The target was a type II toxin-antitoxin system RelE/ParE family toxin from Chloroflexota.

Target sequence: MTYSIKLSTSVTDSLKQLDKRLLQRVLKKIKWLSENFEKTKQVQLTGPYSGLYKYRIGNYRLIYSIDHTEKVIFVAYFAHRSDAYKKH

Starting nanobody, numbered sequentially along the chain: QVQLQESGGGLVQAGGSLRLSCAASGITVIGKSLAWYRQTPGKQRERIAIIHPLGFTFYVDSVKGRFTISRDDAKNTMYLQMNSLIPEDTAVYYCNLQDQKGNGYEDFWGRGTQVTVSS

Predicted complex (target, then binder):
């Protein structure tokens, strides 16, 4: 395991609102991302926000940034795919 | 060409405040991670604060509660508000922009600005 995960308060609050099955799926995907970060290609957002990354979970997306110095994946946003980052 | 230019350094008495600015040209700060580093003679440069593209911030313990990093993407500038300064804060302060590409990145650095805190 080479990268750790930090969640924004917004993400933590959003996760508390999920039903149990969806929450388990999201947590599993976040764990997978942290364990496999260096082995997989990360998908950047397009346009001016190309310093941010996305990871799809069903109809939802995680939006995250990477701190390469401290090896931290900071999950900034968890939202339905249609609501994320209208300003790119 | 990418340039980062720090300003706002100087001499200040302990307990005082300074505000540092870092203006970027040749690259937009939108969508980039920005950070402040500092270096004292004989020591390694240390990152003291980082602000992510959406405005989330992290600080090292020695400055937490006293320093505030911020960004103004419209002005292509970031700031460091330094309050309750102590002599141990004396250092050259550098701004940093990290441009992320895939799993990699490129760092850009300012030339540094001296902050001296007298007792």
């Amino acid at each position: 395991m080479t990268y750790s995960i930090k969640l924004s308060t917004s993400v933590t609050d959003s996760l508390k609102q999920l039903d149990k099955r969806l929450l388990q799926r999201v947590l599993k995907k976040i764990k997978w991302l942290s364990e496999n970060f260096e082995k997989t290609k990360q998908v950047q957002l397009t346009g001016p926000y190309s310093g941010l990354y996305k990871y799809r979970i069903g109809n939802y997306r995680l939006i995250y940034s990477i701190d390469h110095t401290e090896k931290v994946i900071f999950v900034a946003y968890f939202a339905h795919r249609s609501d994320a980052y209208k300003k790119h | 060409q990418v340039q980062l230019q720090e300003s706002g350094g100087g001499l200040v008495q302990a307990g005082g405040s300074l505000r540092l600015s870092c203006a970027a040209s040749g690259i937009t700060v939108i969508g980039k991670s920005l950070a402040w580093y500092r270096q004292t003679p004989g020591k390694q440069r240390e990152r003291i604060a980082i602000i992510h593209p959406l405005g989330f911030t992290f600080y090292v313990d020695s400055v937490k509660g006293r320093f505030t990093i911020s960004r103004d993407d419209a002005k292509n500038t970031m700031y460091l508000q330094m309050n309750s300064l102590i002599p141990e804060d004396t250092a050259v302060y550098y701004c940093n922009l990290q441009d992320q590409k895939g799993n990699g990145y490129e760092d850009f650095w300012g030339r540094g600005t001296q902050v001296t805190v007298s007792s």

All structures and outcomes below were computed by a structure prediction model, and real binding may differ.

## Design 1: Position 100

Mutating glutamine 100 to threonine in the binder's CDR3 left the design about level with the starting nanobody in the prediction. Gln100 had packed against target Tyr53, Ile66 and His68, with hydrogen bonds involving the backbone at target Gln44 and Ile66. The shorter threonine kept only the packing on Tyr53, while binder Asn103 gained a contact with target Phe37. The lost interactions were apparently dispensable or offset. The starting sequence remained the incumbent, the best design so far.

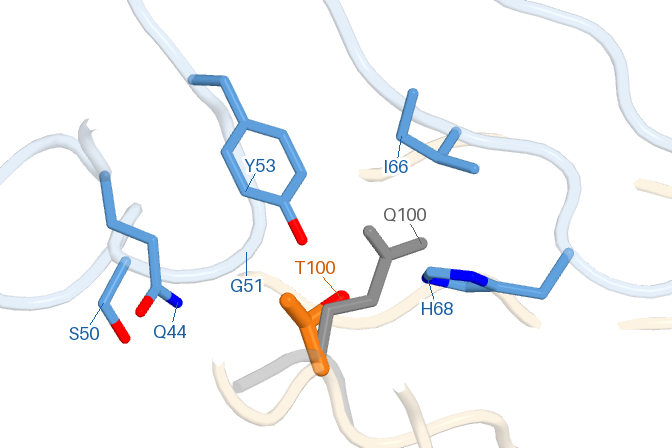
Glutamine 100 to threonine near target Gln44, Tyr53, Ile66 and His68, with the old side chain gray, the new one orange and target residues blue. Each close-up shows one of several predicted models, with close polar atoms joined by dashes; the discussion ignores those that don't recur across predictions.

## Design 2: Position 102

Changing glutamine's near neighbor in CDR3, glycine 102, to lysine put the design behind in the prediction. Gly102 had made backbone hydrogen bonds to target Gln44 and Tyr53, whereas the mutant could not be placed reliably on the target. Glycine permits backbone angles that other residues disfavor, so a side chain may have disturbed this arrangement of the loop. The mutation was dropped.

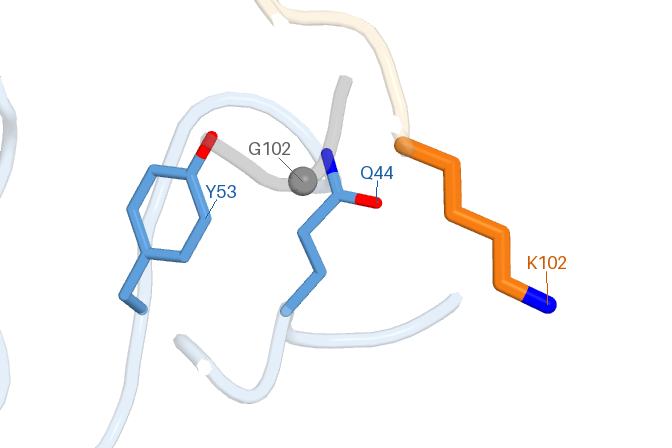
Glycine 102 to lysine, with target Gln44 and Tyr53.

## Design 3: Position 104

With glycine 104 changed to leucine, the design also came out behind in the prediction and was set aside. This CDR3 glycine had only grazed target Tyr53 and His68, yet the mutant had no dependable binding orientation. So little contact suggested that glycine mattered for the shape of the loop.

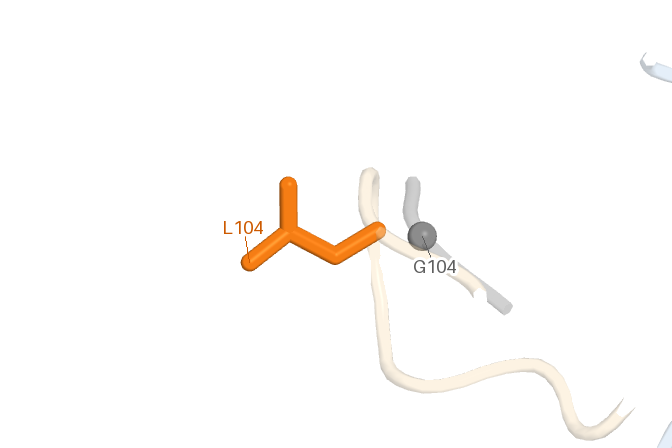
Glycine 104 to leucine, with no target residue close enough to be drawn.

## Design 4: Position 100

The mutation of glutamine 100 to histidine came out ahead in the prediction. His100 kept the backbone hydrogen bond to target Gln44 and the packing on Tyr53. It gave up Ile66, but packed on target Gly51 and hydrogen-bonded to His68, and binder Pro53 also settled against Gly51. A flat ring with polar nitrogens can pack and hydrogen-bond at once, which may have suited this site better than glutamine or threonine did. This design became the incumbent.

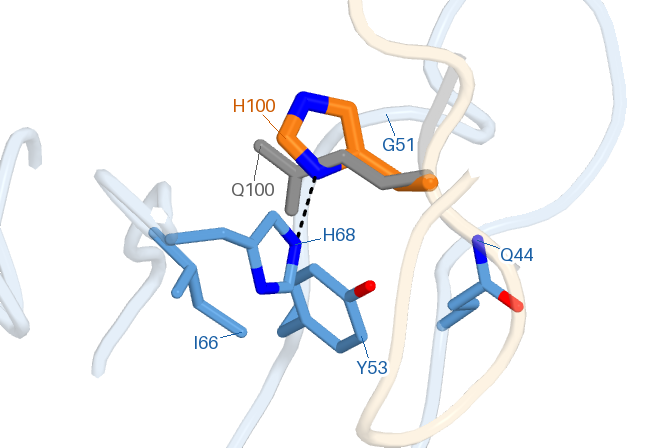
Glutamine 100 to histidine, with target Gln44, Gly51, Tyr53, Ile66 and His68.

## Design 5: Position 58

In CDR2, phenylalanine 58 to leucine fell behind the incumbent in the prediction. The ring had packed against target Lys6 and Phe74, both on strands, and leucine retained only Phe74. The smaller side chain probably covered less of this surface with the loop seated as it was. Phe58 stayed.

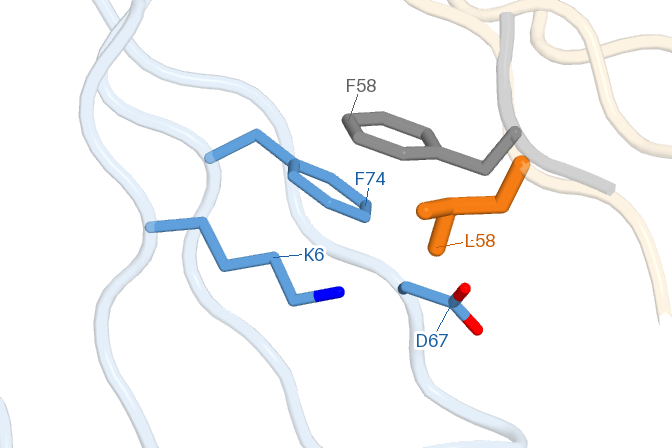
Phenylalanine 58 to leucine, with target Lys6, Asp67 and Phe74.

## Design 6: Position 107

Aspartate 107 to glutamate, in CDR3, moved the design ahead in the prediction. Asp107 had no consistent contact with the target, and glutamate, one methylene longer with the same charge, merely brushed target Thr69. The contacts did not explain the gain. Glu107 joined His100 in the incumbent.

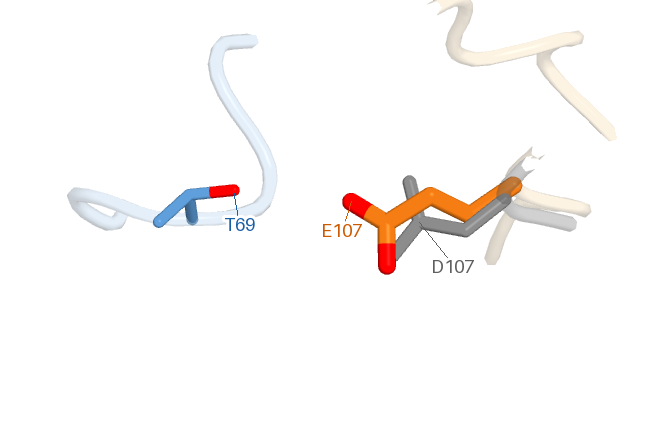
Aspartate 107 to glutamate, with target Thr69.

## Design 7: Position 101

Replacing lysine 101 with arginine in CDR3 left the design behind in the prediction. Both positively charged residues made only glancing contact with target Gln44 and Tyr53, so the interface offered no clear reason for the difference. Lys101 was retained.

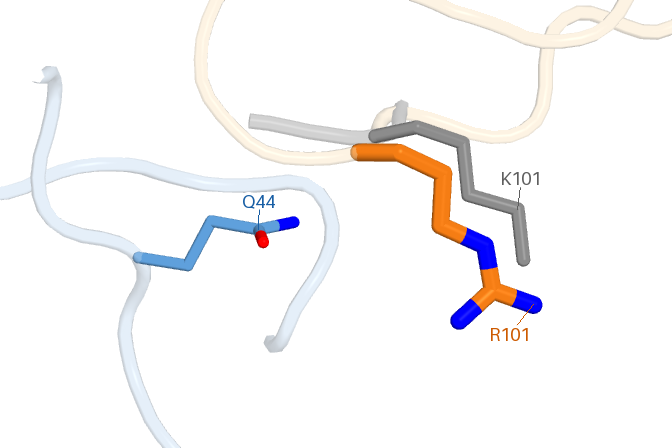
Lysine 101 to arginine, with target Gln44.

## Design 8: Positions 56, 98 and 103

This design combined phenylalanine 56 to asparagine in CDR2 with glutamine 98 to tyrosine and asparagine 103 to histidine in CDR3. It came out far behind in the prediction, with no reliable placement on the target.

In the incumbent, Phe56 packed on target Phe74 and Ala76, while Gln98 packed on His68 and hydrogen-bonded to Thr69. Asn103 hydrogen-bonded to the target backbone at Phe37, Thr40 and Gln42. A hydrophobic ring had thus become a small polar group, and two amides had become bulkier rings. Any of these could have been responsible, and none was kept.

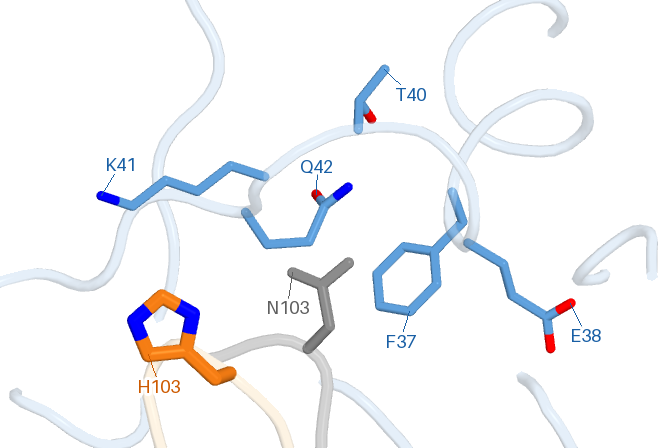
Asparagine 103 to histidine, laid onto the earlier design's pose beside target Phe37, Thr40 and Gln42.

## Design 9: Position 104

Glycine 104 to arginine finished far behind in the prediction. By now Gly104 made a backbone hydrogen bond to target His68, and the mutant's position on the target was uncertain. Since hydrophobic leucine and charged arginine had both unsettled the model, the likely difficulty was bulk or lost backbone freedom. The incumbent stood.

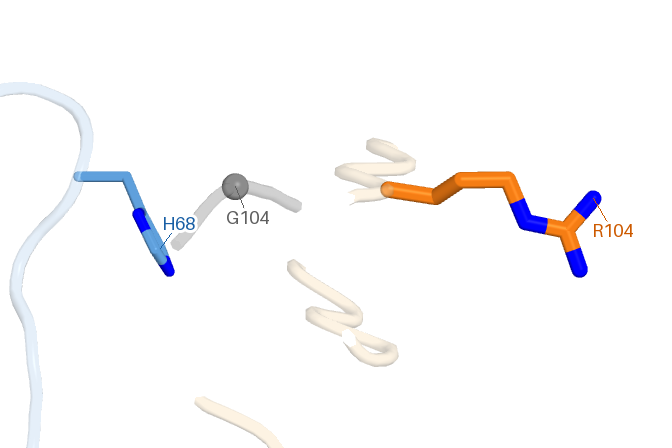
Glycine 104 to arginine, laid onto the earlier design's pose beside target His68.

## Design 10: Position 102

When glycine 102 was mutated to aspartate, the design came out far behind in the prediction and was discarded. Glycine's backbone hydrogen bonds to target Gln44 and Tyr53 gave way to a complex that could not be modelled with confidence. Side chains of either charge had now fared poorly here, suggesting that the loop, in these surroundings, had trouble accommodating one.

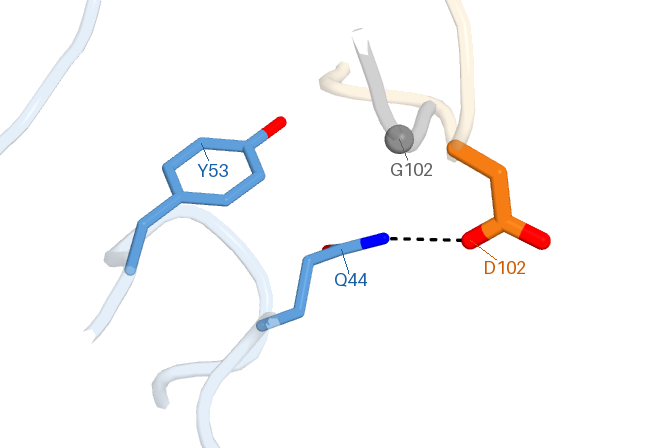
Glycine 102 to aspartate, with target Gln44 and Tyr53.

## Design 11: Positions 33, 102 and 104

Serine 33 to arginine in CDR1, together with glycine 102 to asparagine and glycine 104 to leucine, landed far behind in the prediction. Ser33 had lightly touched target Ile66, and the glycines had supplied backbone hydrogen bonds to target Gln44, Tyr53 and His68. No trustworthy arrangement emerged for the mutant. Leu104 had already done poorly alone, but the shares of the other mutations could not be separated. All were dropped.

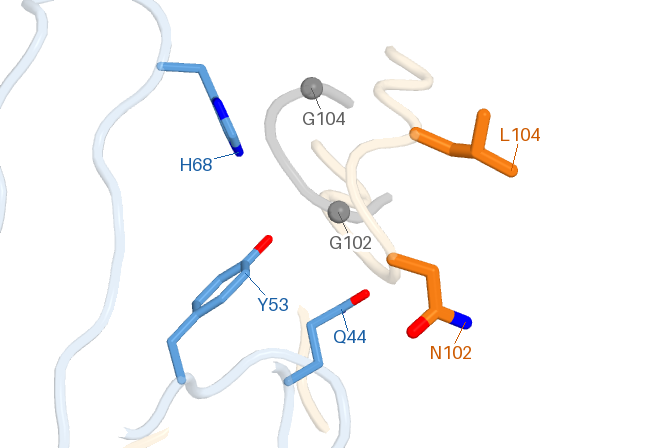
Glycine 102 to asparagine and glycine 104 to leucine, laid onto the earlier design's pose with target Gln44, Tyr53 and His68.

## Design 12: Position 58

Phenylalanine 58 to leucine, now in the incumbent carrying Glu107, came out far behind in the prediction. Packing on target Lys6 and Phe74 dwindled to faint contact with Lys6 and Asp67. Binder Leu54 also lost target Tyr49, and binder Gln98 lost His68 and Thr69. These wider losses suggested that the ring helped seat this version of the nanobody, and Phe58 was again retained.

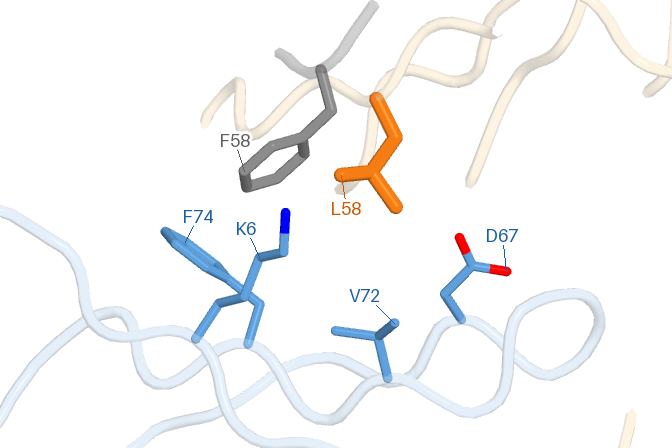
Phenylalanine 58 to leucine, with target Lys6, Asp67, Val72 and Phe74.

## Design 13: Position 56

The prediction placed phenylalanine 56 to leucine behind the incumbent. Leucine still packed on target Phe74 but no longer on Ala76, and binder Gln98 lost its packing on target His68. Hydrophobic character alone seemed insufficient, as the broad ring spanned more of the strand. Phe56 stayed.

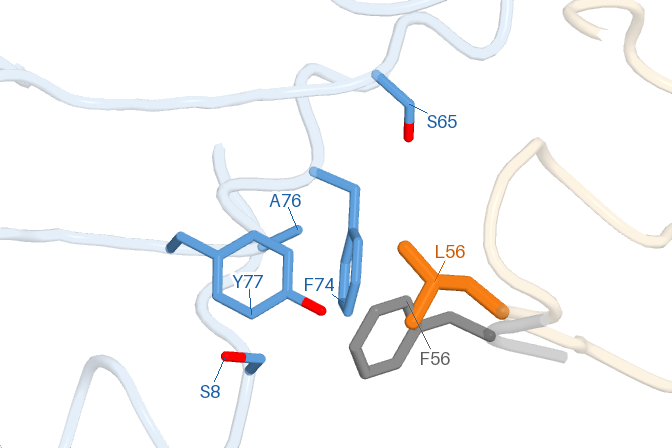
Phenylalanine 56 to leucine, with target Ser65, Phe74 and Ala76.

## Design 14: Positions 98, 100 and 103

A CDR3 design carrying glutamine 98 to glutamate, histidine 100 to glutamine and asparagine 103 to arginine trailed far behind in the prediction. Glu98 only skimmed the target, losing the packing on His68 and the hydrogen bond to Thr69. Gln100 kept histidine's contacts except the backbone hydrogen bond to target Gln44.

Arg103 bonded to the target backbone at Glu38 and Thr40 but let go of Phe37 and Gln42, and binder Gly104 lost its bond to target His68. The loop's hydrogen-bond network appeared to have loosened, although no single mutation could be blamed. The incumbent was unchanged.

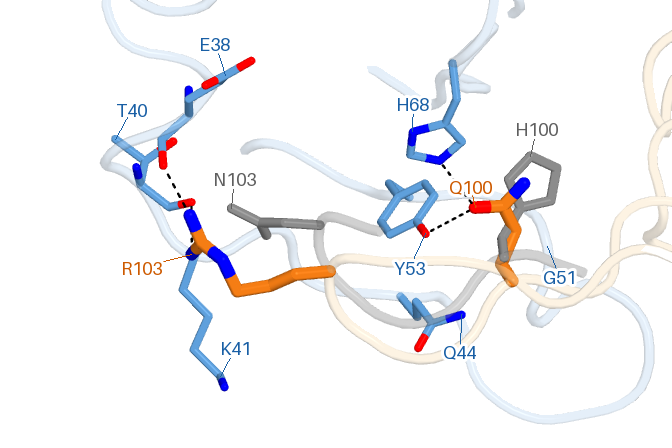
Histidine 100 to glutamine and asparagine 103 to arginine, with target Glu38, Thr40, Gln44, Gly51, Tyr53 and His68.

## Design 15: Position 58

Phenylalanine 58 to glutamate came out behind in the prediction and was not adopted. Glu58 formed a salt bridge with target Lys6 but abandoned Phe74, and binder His52 lost its packing on target Ser65. A surface ion pair competes with water, and this one probably did not repay the lost hydrophobic contact.

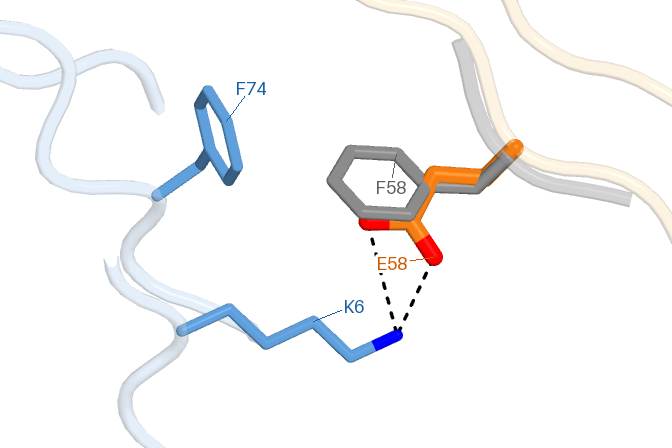
Phenylalanine 58 to glutamate, with target Lys6 and Phe74.

## Design 16: Positions 54, 58 and 102

Leucine 54 to glycine and phenylalanine 58 to leucine in CDR2, combined with glycine 102 to aspartate in CDR3, came out ahead in the prediction. Leu54 had packed on target Tyr49, Leu52, Tyr77 and His88, whereas Gly54 just grazed Leu52 and Ala76. Leu58 left target Lys6 and packed on Asp67, Glu70 and Phe74. Asp102 only brushed target Gln44, without glycine's backbone hydrogen bonds.

Elsewhere, binder His52 traded packing on target Ser65 for a hydrogen bond to Asp67, and binder Pro53 gained a backbone hydrogen bond to Ser65. Binder Gln98 lost its contacts with target His68 and Thr69.

Leu58 and Asp102 had each been unfavorable alone, so their effects depended on context. Removing the Leu54 side chain may have let the nanobody settle differently and accommodate them, but Gly54 was never tested alone. All three mutations entered the incumbent.

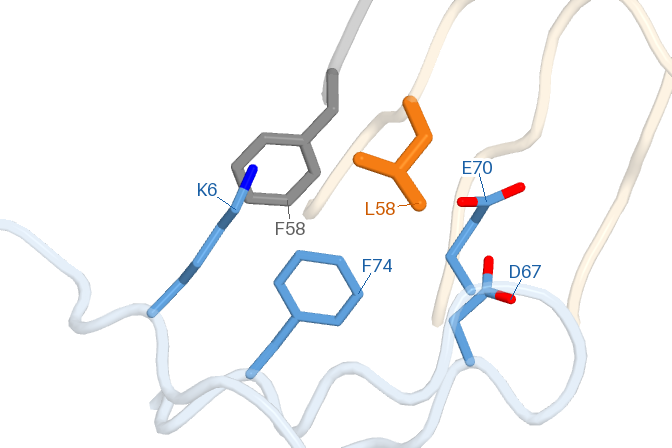
Phenylalanine 58 to leucine, with target Lys6, Asp67, Glu70 and Phe74.

## Design 17: Position 55

With glycine 55 mutated to aspartate in CDR2, the design pulled ahead in the prediction and became the incumbent. Neither residue made a lasting contact with the target, though binder Asn103 gained a hydrogen bond to the backbone of target Gln42. An indirect effect on loop shape or charge was possible, but the contacts did not establish a cause.

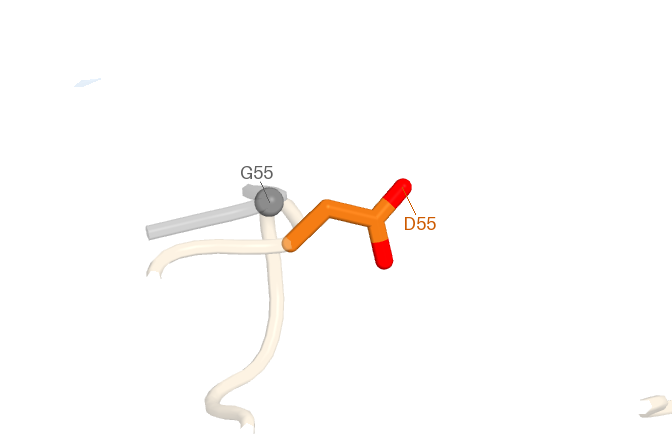
Glycine 55 to aspartate, with no target residue close enough to be drawn.

## The resulting nanobody

The best design overall carried Gly54, Asp55, Leu58, His100, Asp102 and Glu107. It came out far ahead of the starting nanobody in the prediction, with a confidently modelled interface.

Final sequence: QVQLQESGGGLVQAGGSLRLSCAASGITVIGKSLAWYRQTPGKQRERIAIIHPGDFTLYVDSVKGRFTISRDDAKNTMYLQMNSLIPEDTAVYYCNLQDHKDNGYEEFWGRGTQVTVSS

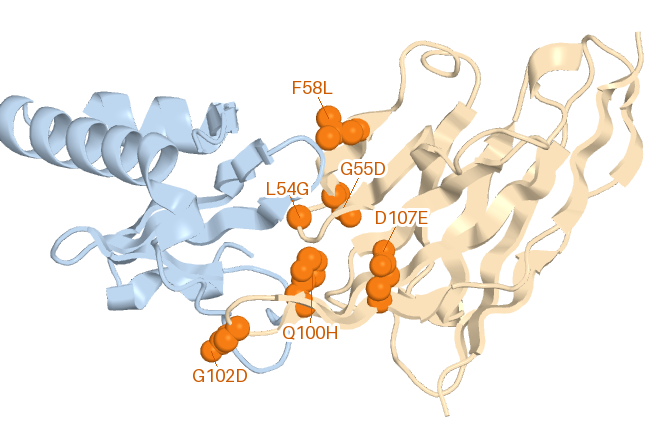
The final complex, with the target pale blue, the binder pale orange and side chains that differ from the start as orange spheres.

## What the predictions favored

On the target's strands, the predictions favored hydrophobic cover over Phe74, flanked by polar contacts. Binder position 56 did best with phenylalanine, which packed on target Ser65, Phe74 and Ala76. Position 58 preferred phenylalanine to leucine or glutamate as single mutations, and leucine came out ahead only alongside Gly54 and Asp102.

Nearby, binder His52 hydrogen-bonded to target Asp67 and the Ile66 backbone, and framework Arg47 formed a salt bridge with Asp67. Binder Pro53 packed on target Gly51 and Leu52. These three binder positions were never varied, so their preferences remained untested.

In CDR3, histidine was favored at position 100, against target Gly51 and Tyr53. Binder Lys101 made a backbone hydrogen bond to target Tyr53, and Tyr105 packed on target His68. The short polar residues Asp102 and Asn103 bonded to the target backbone at Gln44 and Gln42, respectively. Acidic residues at binder positions 55 and 107 were also favored, without a clear structural reason.

The predictions argued against bulky replacements for binder Gly104, arginine at position 101, a smaller side chain at position 56, and trading contact with target Phe74 for a salt bridge. They also disfavored changing Gly102 or Phe58 in isolation, since Asp102 and Leu58 were favored only as part of a combination with Gly54.